User: What surface does this antibody Fv cover on its target, an RNA ligase domain-containing protein?

Reply: Mostly loops, with a little helix and strand, mixing charged, polar and hydrophobic side chains. Every structure and outcome here is computed rather than measured.

User: Here are the sequences, numbered sequentially along each chain.

Target: MSDEFVAFPKIARLSRQVIVTEKIDGTNACIAIDEQGQIRAGSRSQWLTVEHDNYGFAVWVAANHNALLELGVGTHHGEWFGHRIGKRQYGLNERRFALFNTSRWNAENRPACCEVVPVLYDGVFDTAKIDAFLEDLRLNGSRMVAGFMQPEGVIIYHTAANIFFKKTMPNDGAKGKT

Starting design: VH: EVKLEESGGGLVQPGGSMKLSCAASGFTLRYFPMDWVRQSPEKGLEWVAEIDIKGNNYAIHYAESVKGRFTVSRDDSKSSVYLQMNSLRAEDTGIYYCSGFGLAYWGQGTLVTVSA VL: QVVLTQSPGIMSASPGEKVTITCSASSSVYNVYWFQQKPGTSPKLWIYSNSNLASGVPARFRGSGSGTSYSLTISRMEAEDAATYYCQQLYNSVITFGGGTKLEIK

Modelled complex:
């Protein structure tokens, strides 16, 4: 019998650390900035232009070019939401971009033209705590748009596994939900 | 400089028709949803209609008070928004504003008077 | 549709006085916007999304409220603040405005 190596278990540790954010009802979007400072707007699946846009996102990126350079080189993902986008629309006259990367961005360091998805909880995974945060959203409304009382739910990011889960409100959108 | 200029107002008899125009300059119209809002001494400000951009299928919404009588449209190649008003009533009298950018920008308005 | 009722309809204030204008909704709404209008001019967006000041609006202005009750407050009245103020909301694809509050300087 040849020598057998006992491999150390994968270190991916099922650390139960999660970040829970409010799930925003809009459309996925991204802003890509290259090393020359060129900015591109994107949807979930394709690059956008002012001629072939998605809810005016490429136009908004062009209008905010200088402020958006503060994001730095890379691809910056977020949710494009508000007026006439998605089911909730948040009662907003305007449209907004909420950055997903809460480890990099917060209300104090984000570009002035951007929002950041609200962090509800950063800690050990616990279904009772997550359900409590869902109930808080139901009772107190959206943390993204103060006064909006029909938030969609939460995104649960398992940091060690780099996996995302979503949990929406019971009877979300009531009639017409699919 | 963003500029919205309404035109086409005037005196019209009840039951008549009128078409308003809004010419946009200083920005590219095709990128923005556009609204019509009217104002009278009796009712104050009253939202009339909105038309969205091509990217949202030119989606249109009307106030209930004008639904079926008014038609909003746009011609992005001419940087213009229009309001076709039919079956006009005395209560439609007012200053009609073209507005954009989530009601952040307003034209100067054009007066419509519906009177015998 | 949601009816917005503003109170008072007209008021006067001396320089330096605190001014509060209210906007009451017939049912809960999400966000309220405020517009300032001076005679012979178009409305101007003044406060957006309940509490955010539009560009160029003095810091003495404040918006607040939730549900059915909203207000615009001027911490210290100035002569240039004399104008008519309108509240506005968007709910179920319908935009409605309040009836306006005319604010005069004494």
């Amino acid at each position: 019998m040849s020598d057998e190596f006992v491999a150390f278990p994968k270190i991916a540790r099922l650390s139960r650390q999660v970040i829970v954010t409010e799930k925003i009802d809009g459309t996925n979007a991204c802003i890509a900035i290259d090393e020359q400072g060129q900015i591109r707007a994107g949807s979930r699946s394709q690059w956008l232009t002012v001629e072939h846009d998605n809810y005016g996102f490429a136009v908004w990126v062009a209008a905010n070019h200088n402020a958006l350079l503060e994001l730095g080189v890379g691809t910056h993902h977020g949710e494009w939401f508000g007026h006439r986008i998605g089911k909730r629309q948040y009662g907003l006259n305007e449209r907004r971009f909420a950055l997903f990367n809460t480890s990099r961005w917060n209300a104090e360091n984000r570009p002035a033209c951007c929002e950041v998805v609200p962090v509800l909880y950063d800690g050990v995974f616990d279904t009772a705590k997550i359900d409590a945060f869902l109930e808080d959203l139901r009772l107190n409304g959206s943390r993204m748009v103060a006064g909006f009382m029909q938030p969609e739910g939460v995104i649960i990011y398992h940091t060690a596994a780099n996996i995302f889960f979503k949990k929406t409100m019971p009877n979300d959108g009531a009639k017409g939900k699919t | 400089e963003v500029k919205l200029e309404e035109s086409g107002g005037g005196l019209v008899q009840p039951g008549g028709s009128m078409k308003l125009s809004c010419a946009a300059s200083g920005f590219t119209l095709r990128y923005f949803p556009m609204d019509w809002v009217r104002q009278s001494p009796e009712k104050g400000l009253e939202w009339v209609a909105e038309i969205d951009i091509k990217g949202n299928n030119y989606a249109i919404h009307y106030a209930e008070s004008v639904k079926g009588r008014f038609t909003v449209s746009r011609d992005d190649s001419k940087s213009s928004v229009y309001l076709q008003m039919n079956s006009l009533r005395a209560e439609d009298t007012g200053i009609y504003y073209c507005s954009g950018f989530g009601l952040a920008y307003w034209g100067q308005g054009t007066l419509v008077t519906v009177s015998a | 549709q949601v009816v917005l009722t503003q109170s008072p309809g007209i008021m006067s204030a001396s320089p330096g006085e605190k001014v509060t204008i209210t906007c009451s909704a017939s049912s809960s709404v999400y966000n309220v916007y405020w517009f300032q209008q001076k005679p012979g001019t178009s409305p101007k967006l003044w406060i957006y999304s309940n509490s955010n000041l539009a560009s160029g609006v003095p810091a003495r202005f404040r918006g607040s409220g939730s549900g059915t009750s909203y207000s615009l407050t001027i911490s210290r009245m100035e002569a240039e603040d004399a104008a008519t103020y309108y509240c506005q909301q968007l709910y179920n694809s319908v935009i409605t405005f309040g009836g306006g509050t005319k604010l005069e300087i004494k």

Light-chain V29 in CDR-L1 grazes target G147. Would V29L likely compromise the binder's hold?

Reply: Yes, the predicted hold is weaker. The mutant has no reliable pose, so contacts cannot explain why. The starting design remains the incumbent, the best so far.

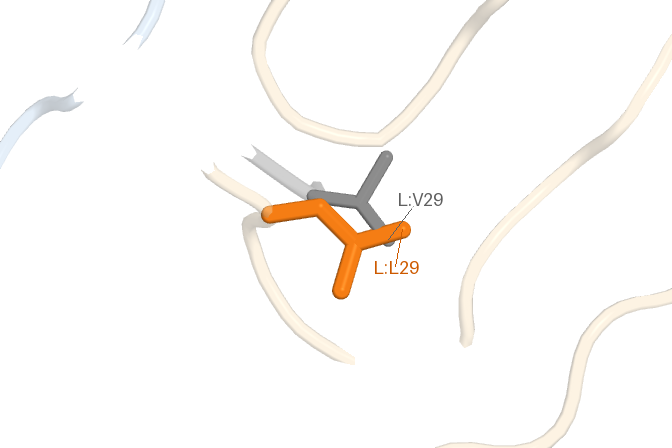
Light-chain V29L, with no target residue near enough to draw; close-ups show old side chains gray, new ones orange and target residues blue. Each close-up shows one of several predicted models, with close polar atoms joined by dashes; some don't hold up in repeat predictions, and the text doesn't count them.

User: Light-chain Y30 rests against target Y90, G91 and F148. Does Y30R weaken or strengthen binding?

Reply: It weakens predicted binding, and no dependable pose emerges. A charge may suit this largely nonpolar patch poorly.

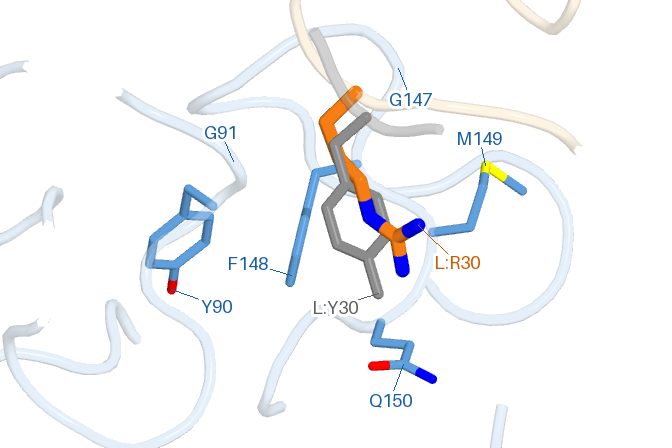
Light-chain Y30R with target Y90, G91, G147 and F148.

User: Heavy-chain F32 in CDR-H1 leans on target V59. Does F32E improve complementarity?

Reply: Yes, predicted binding improves, and this mutant becomes the incumbent. The glutamate only brushes V59, so its contacts leave the gain unexplained.

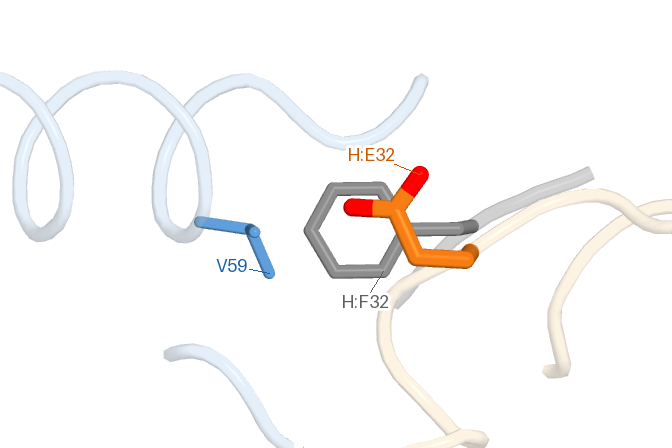
Heavy-chain F32E with target V59.

User: Light-chain Y33 lies against target N93 and hydrogen-bonds to its backbone and to target E94. Would Y33L likely compromise the hold?

Reply: Yes, severely, in the prediction. The mutant finds no convincing pose. Leucine lacks both ring and hydroxyl, so it probably cannot replace that packing and bonding.

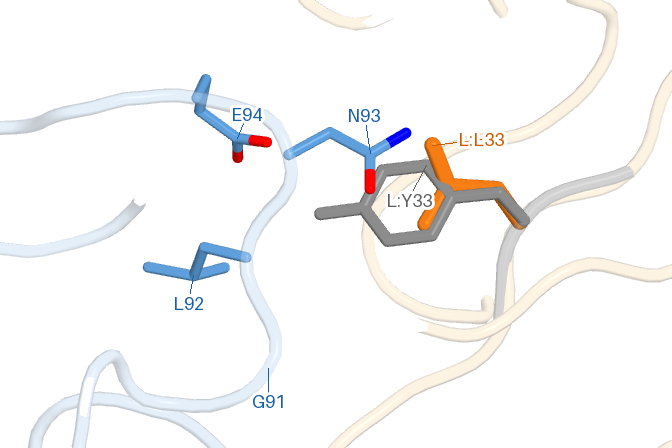
Light-chain Y33L laid onto the incumbent's pose, with target G91, L92, N93 and E94.

User: In the incumbent, light-chain Y30 contacts target G91 and F148. Does Y30L weaken or strengthen binding?

Reply: Neither; predicted binding is steady, and the incumbent stays. Leucine meets target G147 and F148, while light-chain N31 gains a hydrogen bond to the target G91 backbone. Nonpolar bulk seems sufficient here.

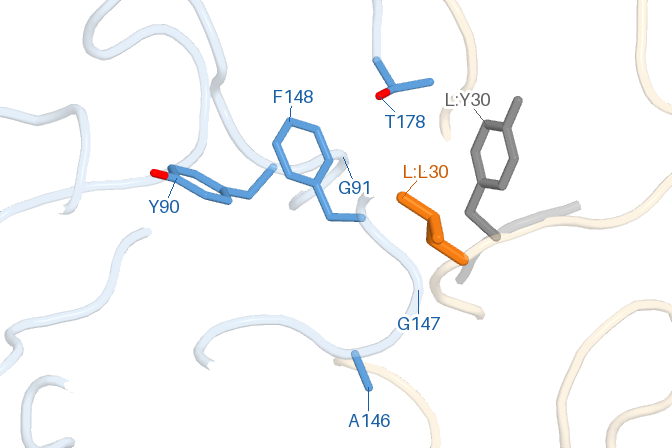
Light-chain Y30L, with the old binder laid onto the new pose, near target G91, G147 and F148.

User: Heavy-chain G102 in CDR-H3 hydrogen-bonds through its backbone to target N93. Does G102N improve complementarity?

Reply: No, predicted binding is about unchanged, so the edit is dropped. Asparagine sits against target N93 and E94. Heavy-chain G55 gains a backbone hydrogen bond with target D53, but light-chain S93 loses a bond to target R84, perhaps an even trade.

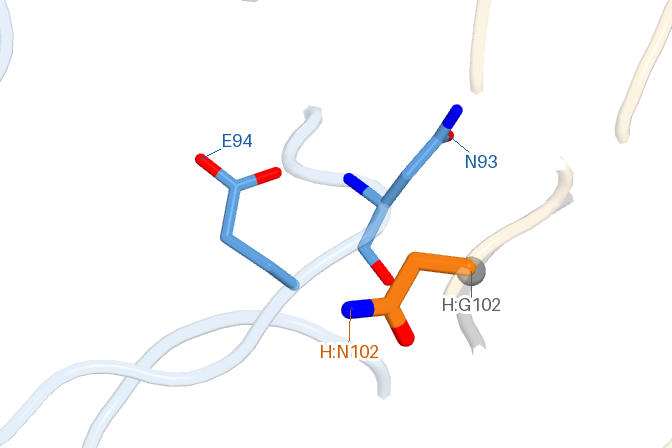
Heavy-chain G102N with target N93 and E94.

User: Would Y30D, replacing the light-chain ring against target G91 and F148, likely compromise the hold?

Reply: Yes, the modelled hold loosens. Aspartate contacts target Y90 and F148, and light-chain S49 loses its hydrogen bond to target E94. With leucine tolerated and both charges penalized, this position apparently prefers a hydrophobic side chain.

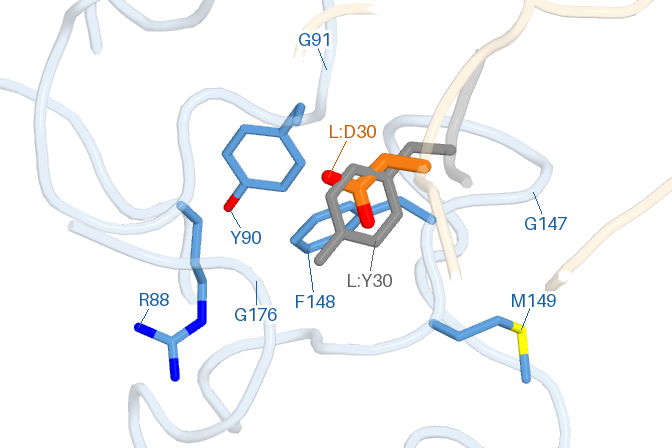
Light-chain Y30D with target Y90, G91 and F148.

User: Light-chain L90 in CDR-L3 touches target G91. Does L90T weaken or strengthen binding?

Reply: Neither; it is predicted to stay about level, and the incumbent stands. Threonine touches target G91 and L92, suggesting a smaller side chain can cover this spot.

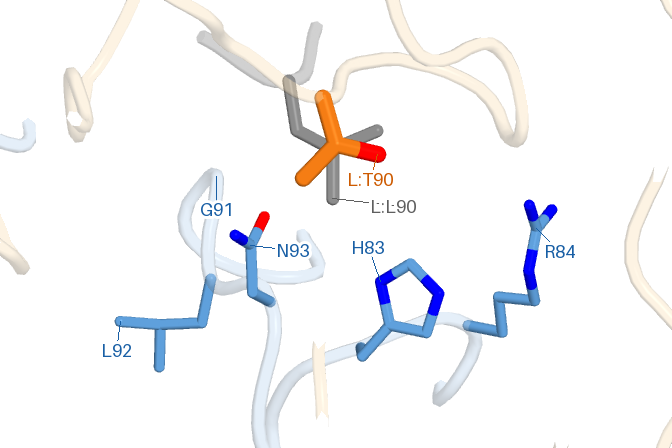
Light-chain L90T with target G91 and L92.

User: Does Y33K, replacing the light-chain tyrosine bonded to target N93 and E94, improve complementarity?

Reply: No, predicted binding worsens sharply, with no trustworthy pose. Lysine could in principle pair with target E94, but like leucine it probably cannot reproduce a rigid ring with a well-placed hydroxyl.

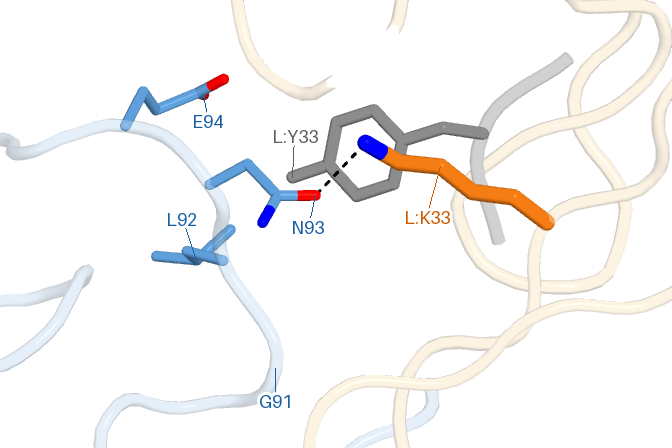
Light-chain Y33K with target G91, L92, N93 and E94.

User: Light-chain Y91 in CDR-L3 has no consistent target contact. Would Y91S likely compromise the hold?

Reply: Unlikely; the predicted hold stays about the same, and the edit is not kept. Serine makes no lasting contact either, which may explain the tolerance, although light-chain S93 loses a hydrogen bond to target R84.

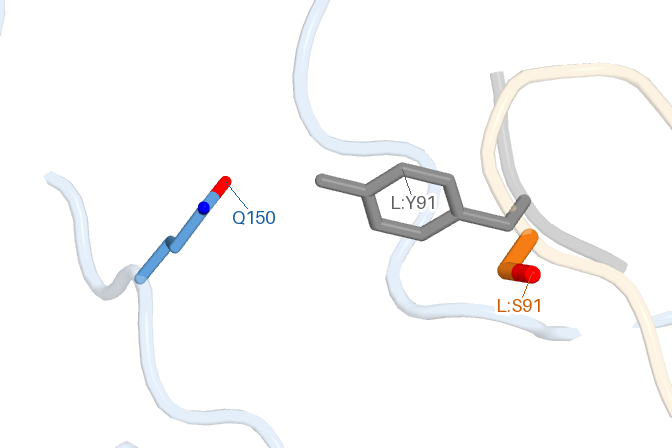
Light-chain Y91S with target Q150.

User: Heavy-chain T28 in CDR-H1 makes no lasting contact with the target. Does T28Y weaken or strengthen binding?

Reply: It greatly strengthens predicted binding, and this mutant becomes the incumbent. Tyrosine lies against target V50 and E51. Heavy-chain Y31 gains a hydrogen bond to the target D53 backbone, and light-chain N31 gains one to the target G91 backbone. The larger side chain likely reaches surface that threonine cannot.

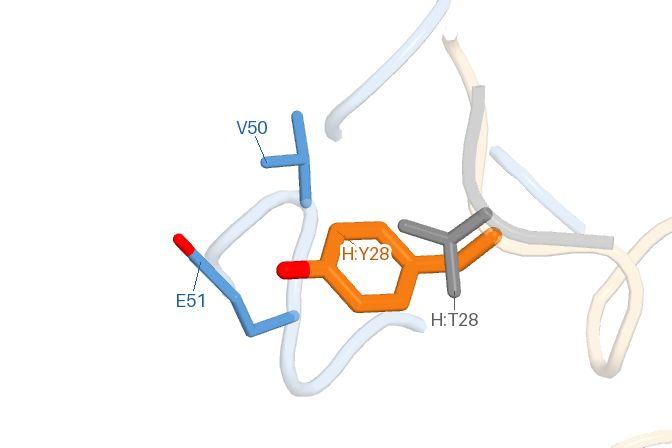
Heavy-chain T28Y, with the old binder laid onto the new pose, near target V50 and E51.

User: Heavy-chain Y31 now contacts target E51, H52 and D53, hydrogen-bonding to the E51 and D53 backbones. Does Y31F improve complementarity?

Reply: No, predicted binding is far worse. Phenylalanine contacts target V50, E51, D53 and V59 but makes neither hydrogen bond. Other contacts shift, with heavy-chain Y28 leaving target E51 and heavy-chain P33 leaving target R84. Only a hydroxyl is removed, so it probably anchors the binder to this loop.

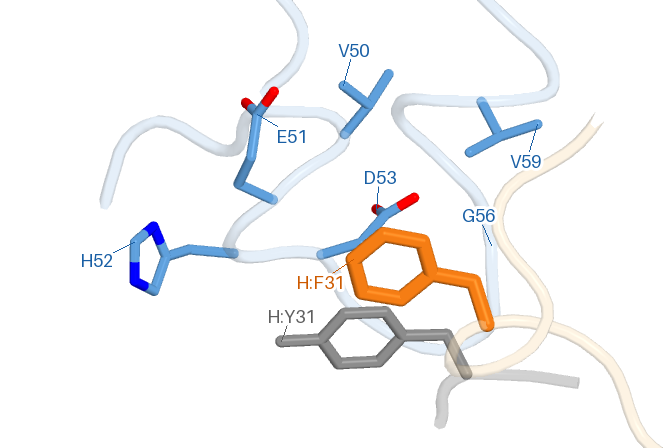
Heavy-chain Y31F with target V50, E51, H52, D53 and V59.

User: In the current incumbent, heavy-chain E32 forms a salt bridge with target R95. Would E32N likely compromise the hold?

Reply: Yes, the predicted hold is much weaker. Asparagine keeps no consistent contact. Heavy-chain D52 pairs with target R95 instead, while light-chain N31 loses its bond to target G91. Since glutamate outperforms both phenylalanine and asparagine, negative charge near that arginine probably matters.

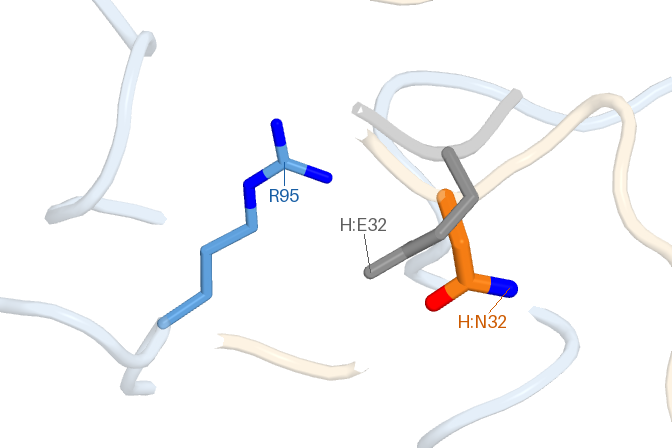
Heavy-chain E32N with target R95.

User: Light-chain I95 in CDR-L3 has no persistent target contact. Does I95Y weaken or strengthen binding?

Reply: It strengthens predicted binding, making this mutant the incumbent. Tyrosine packs against target H83 and hydrogen-bonds to it, likely because it offers reach and a polar tip that isoleucine lacks.

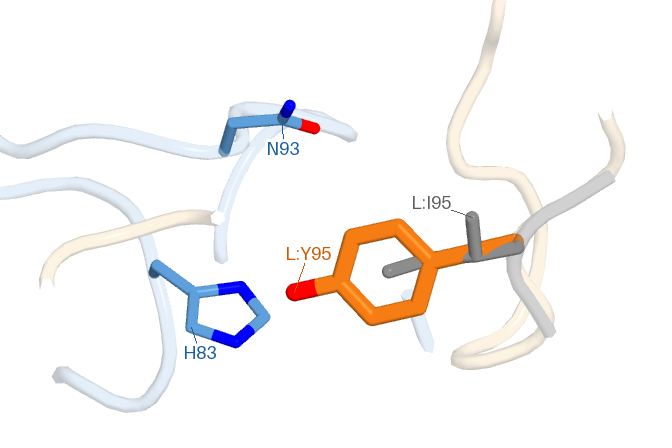
Light-chain I95Y with target H83 and N93.

User: Which design is best overall?

Reply: The one carrying heavy-chain F32E and T28Y with light-chain I95Y. It is predicted to bind far better than the start, with a confidently modelled interface.

Final design: VH: EVKLEESGGGLVQPGGSMKLSCAASGFYLRYEPMDWVRQSPEKGLEWVAEIDIKGNNYAIHYAESVKGRFTVSRDDSKSSVYLQMNSLRAEDTGIYYCSGFGLAYWGQGTLVTVSA VL: QVVLTQSPGIMSASPGEKVTITCSASSSVYNVYWFQQKPGTSPKLWIYSNSNLASGVPARFRGSGSGTSYSLTISRMEAEDAATYYCQQLYNSVYTFGGGTKLEIK

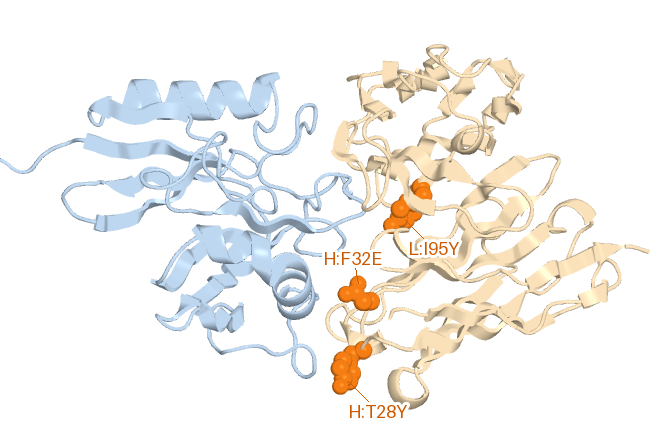
The whole final complex, target pale blue and binder pale orange, with side chains that differ from the start as orange spheres.

User: What does this target want from a binder?

Reply: The predictions favor tyrosines that both pack and hydrogen-bond: heavy-chain Y31 at target E51 to D53, light-chain Y33 at target N93 and E94, and light-chain Y95 at target H83. They also favor a large ring at heavy-chain 28 over target V50 and E51, and hydrophobic bulk at light-chain 30 against target F148.

Glutamate is preferred at heavy-chain 32, although its salt bridge to target R95 is not evident in the final model. Heavy-chain E50 and D52 pair with target R84 there, but no edit tests them.

Light-chain 90 and 91 and heavy-chain 102 tolerate the edits tried. The predictions argue against leucine at light-chain 29, charge at light-chain 30, replacing light-chain Y33, and removing either the hydroxyl of heavy-chain Y31 or the charge of heavy-chain E32.